Q: The target is an ester cyclase from the Terrabacteria group: MAGRGPLRHTGSRSSSRGWRREEDCDMADDATRLARENVDAFNAGDWQRFKATLAADSVYSELATQRSVRGPDEIAAISQGWRSAFPDAKGTVTNAIGAGDQATIEITWEGTQTGDLVGPMGTIPATGRRVKVAAVQVVRAAGGKLTETRHYFDLMGMLQQLGAMPAAAQR

The starting minibinder is: SEMERVVHIYAWLLGIMGPQMDRNPELKNLSKEEFLAFLLKVFGGYSDEEAEELVKKYEKMKAKQ

Modelled complex:
């Protein structure tokens, strides 16, 4: 088994004025690692693996859809809903920044709507259209688990790619 | 049809936006159809005439259910 803790450097203190301690850097690496692992599990459709990244009291919120849920089962259900509409959905992490017990990851979500996208009062029947959607997740970790995820994504862009705009404007 | 797709997208969006509508004094007195027209025009950029046509389609589709 390979060692871990790649950020344990005895000499890094000299450049750390105003910088958090090495334990804070290690926590930032954990938050980043967990955020990436959560996306990787989503991409694989592996919900046991997905839930394993989440604390029992973890909170997930989506600004664009104005919803927030608590707990691994409820959070997985949100993600399963997205994957039900976009069975080929895949997130690619394009940037990651860790700080303290938090991380921010930039994600490009891609998928083709071959399933129905179910909502509270309406359903978008499968459009067959492919979408590419920019997103950010801001996460917090404690005890080796994600405790908070705020997911920001380009809902208007998604709907435009699904056909929300007048035909003339879509050219 | 393309009109049906647009109506479905905006009906879905209406469901997402409903709680915000209910909490806003300027919006809480709008019917669902009036709010749908607002979304079509403000977010979708549809003309008054286009939005009216799409709302009529929504009503027809809702009535079939």
């Amino acid at each position: 088994m390979a060692g871990r803790g790649p950020l344990r450097h005895t000499g890094s203190r000299s450049s750390s004025r105003g910088w958090r301690r090495e334990e804070d850097c290690d926590m930032a690496d954990d938050a980043t690692r967990l955020a990436r692992e959560n996306v990787d599990a989503f991409n694989a459709g592996d919900w046991q693996r997905f839930k394993a990244t989440l604390a029992a009291d973890s909170v997930y919120s989506e600004l664009a859809t104005q919803r927030s849920v608590r707990g691994p089962d409820e959070i997985a259900a949100i993600s399963q809903g997205w994957r039900s509409a976009f069975p080929d959905a895949k997130g690619t992490v394009t940037n990651a920044i860790g700080a303290g017990d938090q991380a921010t990851i930039e994600i490009t979500w891609e998928g083709t709507q071959t399933g129905d996208l179910v909502g509270p009062m309406g359903t978008i029947p499968a459009t067959g259209r492919r979408v590419k959607v920019a997103a950010v997740q801001v996460v917090r970790a404690a005890g080796g688990k994600l405790t908070e995820t705020r997911h920001y994504f380009d809902l208007m862009g998604m709907l435009q790619q699904l056909g929300a705009m007048p035909a003339a404007a879509q050219r | 049809s393309e009109m049906e797709r647009v109506v479905h997208i905006y009906a879905w969006l209406l469901g997402i936006m409903g709680p915000q509508m209910d909490r806003n004094p300027e919006l809480k007195n709008l019917s669902k159809e009036e709010f749908l027209a607002f979304l079509l025009k403000v977010f979708g950029g549809y003309s008054d005439e286009e939005a009216e046509e799409l709302v009529k389609k929504y009503e027809k589709m809702k009535a079939k259910q």

A: Every structure and outcome here is computed from modelled interfaces, and none is measured.

Q: Predicted gain, loss or no change from the binder mutations F43Y and G45L?

A: A large loss. F43, on the binder's second helix, rests against target M156, and G45 in the following loop grazes target P166. The mutant cannot be placed reliably on the target. Added bulk may crowd this edge, but either mutation could be responsible.

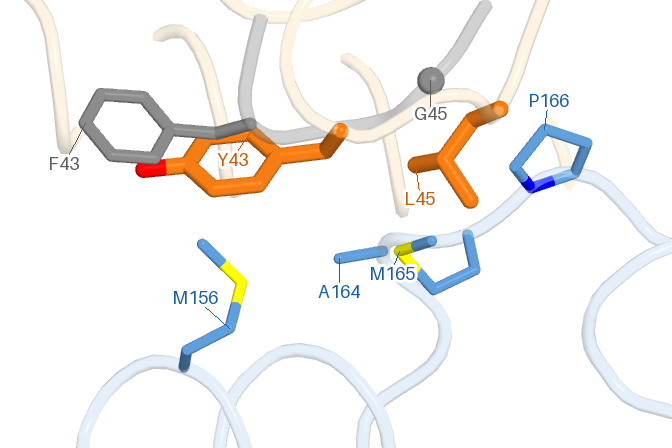
F43Y and G45L are overlaid on the earlier pose near target M156, A164, M165 and P166, with old side chains gray, new ones orange and target residues blue. Dashes in these pictures mark polar contacts in a single prediction; the text counts only contacts that most of the models share.

Q: Is V6L expected to retain less affinity than the incumbent, the best design so far?

A: Yes, less. V6 on the first helix only brushes target G163, and with leucine the binding arrangement becomes uncertain. So light a contact does little to explain the loss.

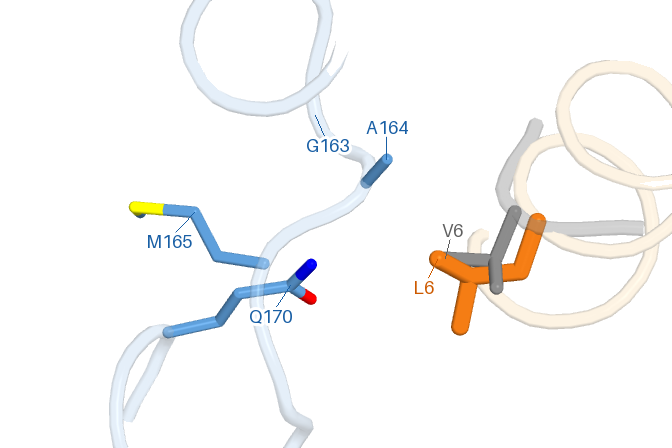
V6L is shown near target G163, A164, M165 and Q170.

Q: What do L13W and G44V do to predicted affinity?

A: They reduce it sharply. L13 on the first helix packs against target L159, while G44 on the second skims target M165 and P166. No dependable pose emerges. Both replacements are larger and might not fit, though their effects cannot be separated.

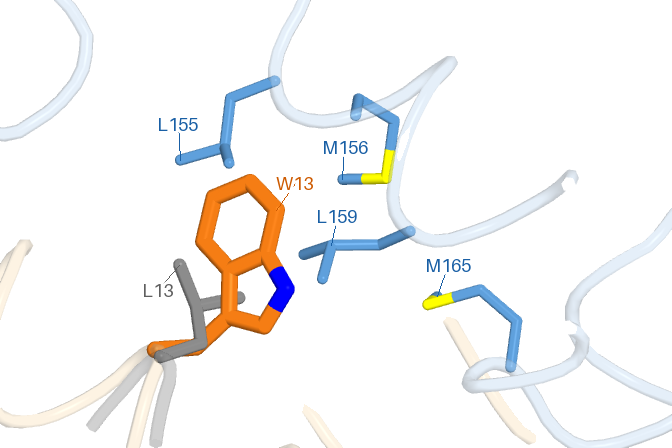
L13W is shown with target L155, M156, L159 and M165.

Q: Does F35K bring a predicted gain, a loss or no change?

A: A gain, making this mutant the incumbent. Neither residue at this second-helix position keeps a contact with the target, so the interface offers no explanation. Lysine might suit the binder's own helix or surface better.

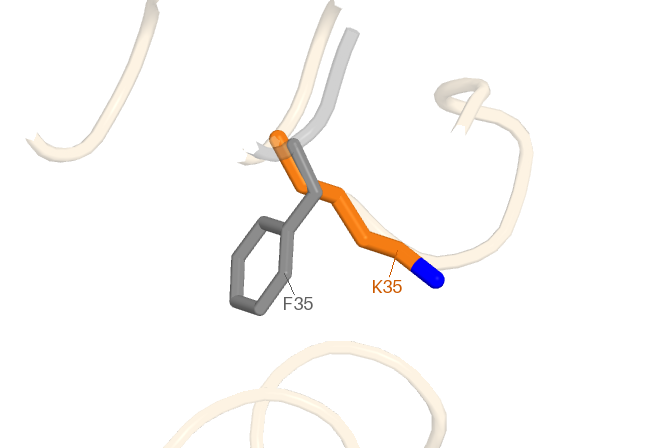
F35K is shown with no target residue close enough to draw.

Q: Does L13D hold less predicted affinity than the incumbent?

A: Yes, far less. Leucine lies against target L159, whereas the aspartate mutant has no convincing pose. Burying a charge against a hydrophobic side chain is costly, which probably contributes.

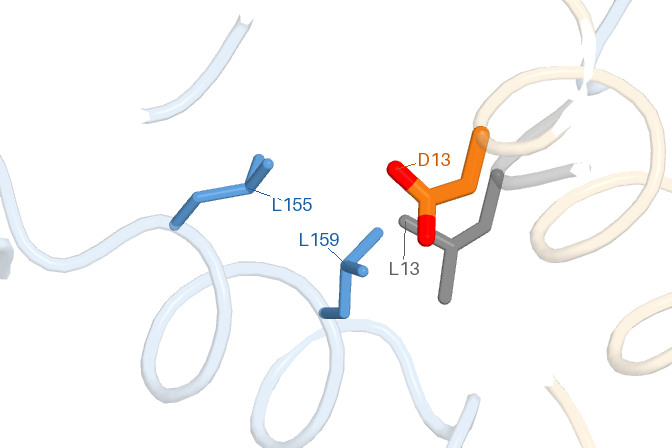
L13D is shown beside target L155 and L159.

Q: How do V6A and I9L affect modelled affinity?

A: They lower it greatly. V6 is marginal to the interface, but I9, also on the first helix, nestles among target I124, L159, L162, G163 and A164. The mutant's placement is unresolved. Isoleucine's branching may matter in that pocket, although V6A could share the blame.

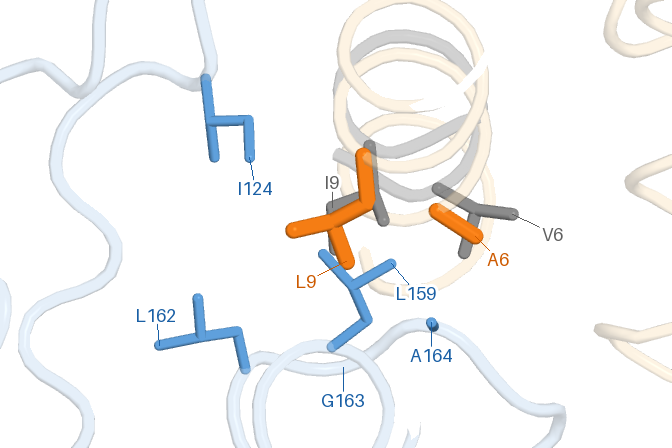
I9L and V6A are shown with target I124, L159, L162, G163 and A164.

Q: Is the prediction for I16A with K32E a gain, a loss or no change?

A: A heavy loss. I16 on the first helix packs against target T65 and P120, and its backbone hydrogen-bonds to target Q66. Alanine keeps only T65. On the second helix, E32 still meets target M121, as lysine does. Binder Y10 and Q20 lose hydrogen bonds to target A164 and Q66 respectively, and binder Y46 leaves its packing on M165. The shortened side chain is a plausible cause, but the charge reversal may also count.

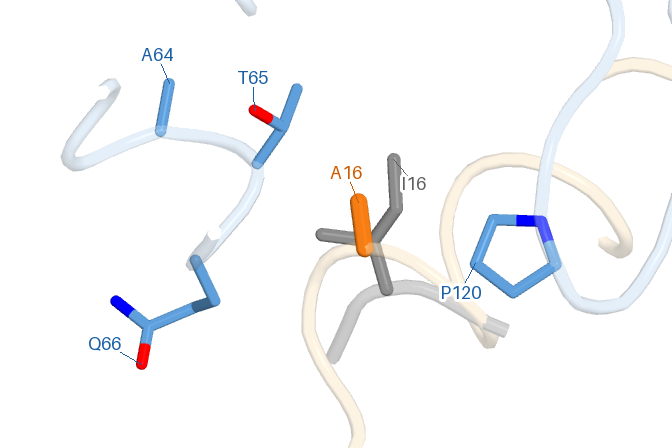
I16A is shown with target A64, T65, Q66 and P120.

Q: Is the N24D mutant predicted to keep less affinity than the incumbent?

A: No, it holds more, and N24D joins F35K in the incumbent. This binder loop position has no lasting target contact before or after, so the contacts leave the gain unexplained.

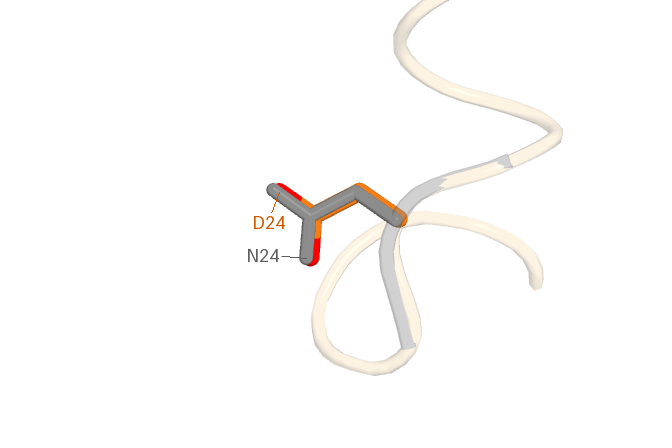
N24D is shown with no target residue within drawing range.

Q: What happens to computed affinity with I9L and L13I?

A: It falls steeply. I9 fills its pocket around target I124 and L162, and L13 shares target L159 with it. Once they are swapped, no trustworthy pose is found. Composition is unchanged, so side-chain shape appears to matter at one or both positions.

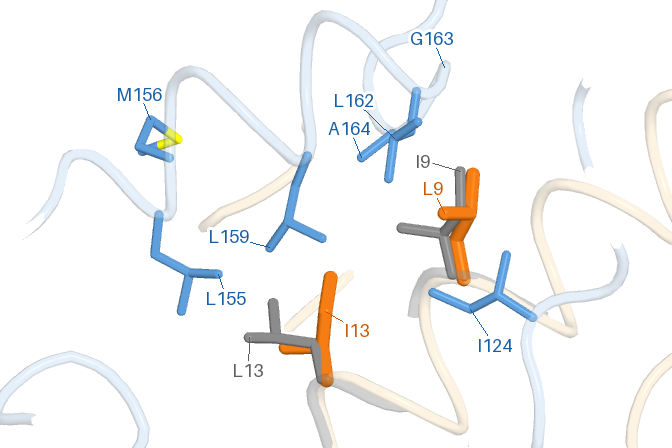
I9L and L13I are shown with target I124, L155, M156, L159, L162 and A164.

Q: Gain, loss or no change in the prediction for I16Q?

A: A large loss. Glutamine keeps target T65 but gives up P120, and binder Y10 loses its hydrogen bond to the A164 backbone. Alanine also misses P120, suggesting that this position needs enough nonpolar bulk to span both target loops.

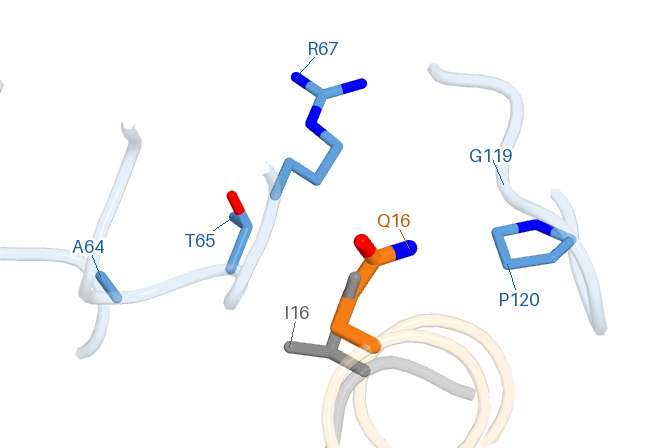
I16Q is shown with target A64, T65, R67, G119 and P120.

Q: Do M17L and F43K leave less predicted affinity than the incumbent has?

A: No, more, and both are carried forward. Position 17 on the first helix trades a glancing contact with target Q66 for one with A64. K43 packs on target M156 as phenylalanine does, presumably through its hydrocarbon stem. Binder Y10 and L13 now reach M156 too, and E50 on the third helix hydrogen-bonds to the target A167 backbone. Binder I9 loses G163, and Y10 loses its hydrogen bond to A164. Fuller coverage of M156 may outweigh those losses, but neither mutation can be credited alone.

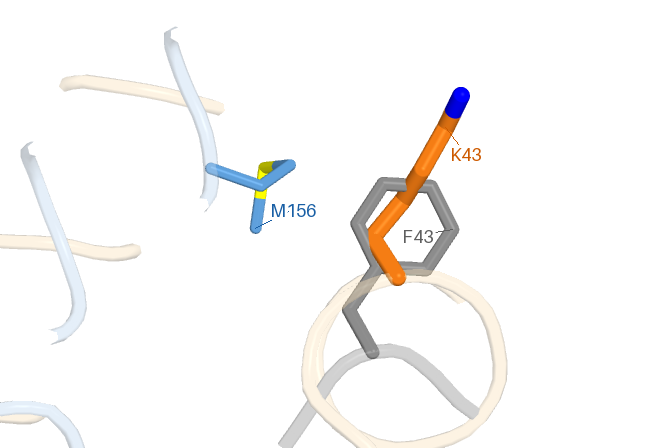
F43K is shown beside target M156.

Q: What does L13Q do to expected affinity?

A: It reduces it greatly. Leucine now touches target M156 and L159, while glutamine keeps only L159. Binder Y10 also slips off M156, and the bond from binder E50 to A167 disappears. A polar amide seems a poor match for this greasy helix face, even without a charge.

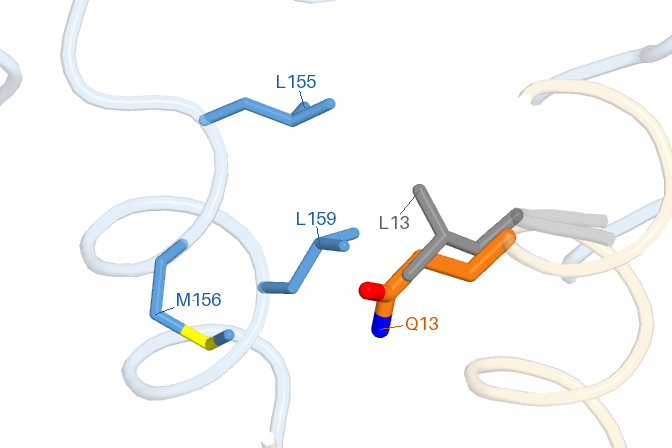
L13Q is shown with target L155, M156 and L159.

Q: Is I9S a computed gain, a loss or no change?

A: A large loss. Serine still touches target A164 and adds a hydrogen bond to its backbone, but abandons I124, L159 and L162. Binder I16 loses P120, and E50 loses its bond to A167. One new hydrogen bond apparently cannot pay for an emptied hydrophobic pocket.

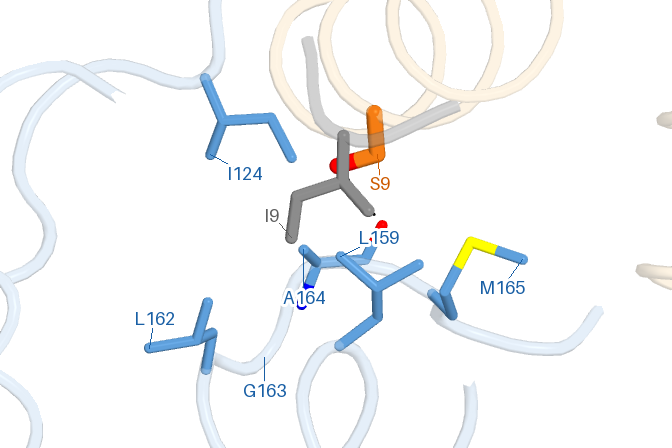
I9S is shown among target I124, L159, L162, G163, A164 and M165.

Q: Does Y10D retain less modelled affinity than the incumbent?

A: Yes, much less. The tyrosine on the first helix covers target M156 and A164, while aspartate holds on to nothing. Binder H8 loses its hydrogen bond to the T123 backbone, L13 loses M156, and I16 loses P120. The ring may help seat the whole helix.

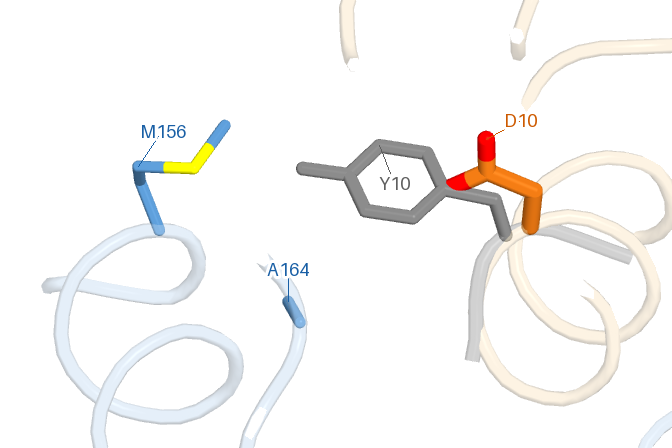
Y10D is shown with target M156 and A164.

Q: Where do R5H and Y46K take predicted affinity?

A: Far down. On the first helix, R5 lies against target T127, close to the similarly charged R129. Histidine keeps T127, removes that charge pairing and hydrogen-bonds to the A126 backbone. In the binder loop, Y46 packs on target M165 and P166 and bonds to the backbone of A164 and M165, whereas lysine just grazes P166. Binder I9 regains G163, but H8 loses its T123 bond, and Y10 and L13 lose M156. Removing the tyrosine looks the likelier cause, though neither mutation is tested alone.

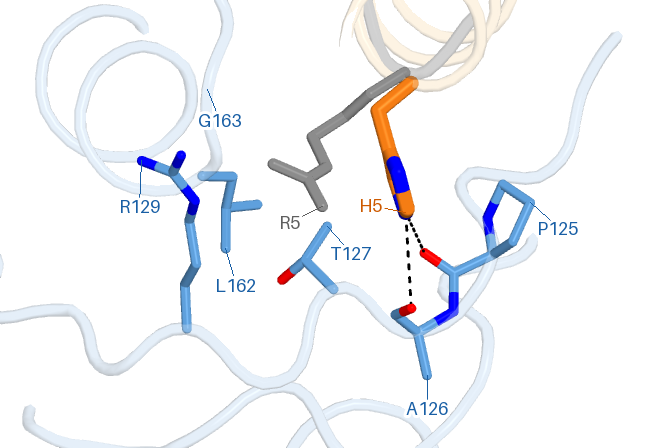
R5H is shown with target P125, A126, T127, R129, L162 and G163.

Q: Predicted gain, loss or no change from E2D and L13F?

A: A large loss. Position 2, at the start of the first helix, stays clear of the target either way. F13 adds target L155 to leucine's contacts with M156 and L159, yet binder Y10 loses M156 and E50 loses its A167 bond. The ring may displace its neighbours, although an effect of E2D cannot be excluded.

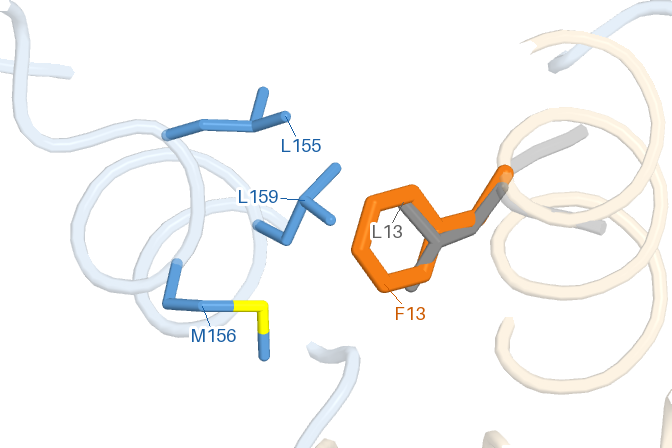
L13F is shown with target L155, M156 and L159.

Q: Which design comes out best overall?

A: The one carrying M17L, N24D, F35K and F43K. It is predicted to bind far better than the start, with a confidently modelled interface: SEMERVVHIYAWLLGILGPQMDRDPELKNLSKEEKLAFLLKVKGGYSDEEAEELVKKYEKMKAKQ

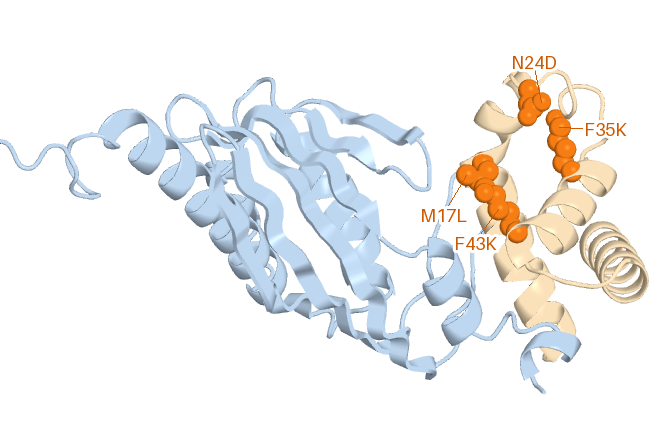
The final complex shows the target in pale blue and the binder in pale orange, with side chains that differ from the start as orange spheres.

Q: What does this target want from a binder?

A: The predictions favor a closely fitted hydrophobic face on the binder's first helix. That means isoleucine at 9 among target I124, L159 and L162, tyrosine at 10 and leucine at 13 over M156, and isoleucine at 16 spanning T65 and P120. Binder W12, never mutated, lies against target L117, G122, I124, L155 and L159.

Around that face, binder H8, Y46 and E50 hydrogen-bond to the target's loop backbone, and K43 helps cover M156. The predictions also favor L17 paired with K43, and the charged D24 and K35 away from the interface.

They disfavor polar or charged replacements at binder positions 9, 10, 13 and 16, and leucine at 6. Extra bulk at 13, 44 or 45 and swaps between leucine and isoleucine at 9 or 13 also look risky, though that evidence comes only from paired mutations.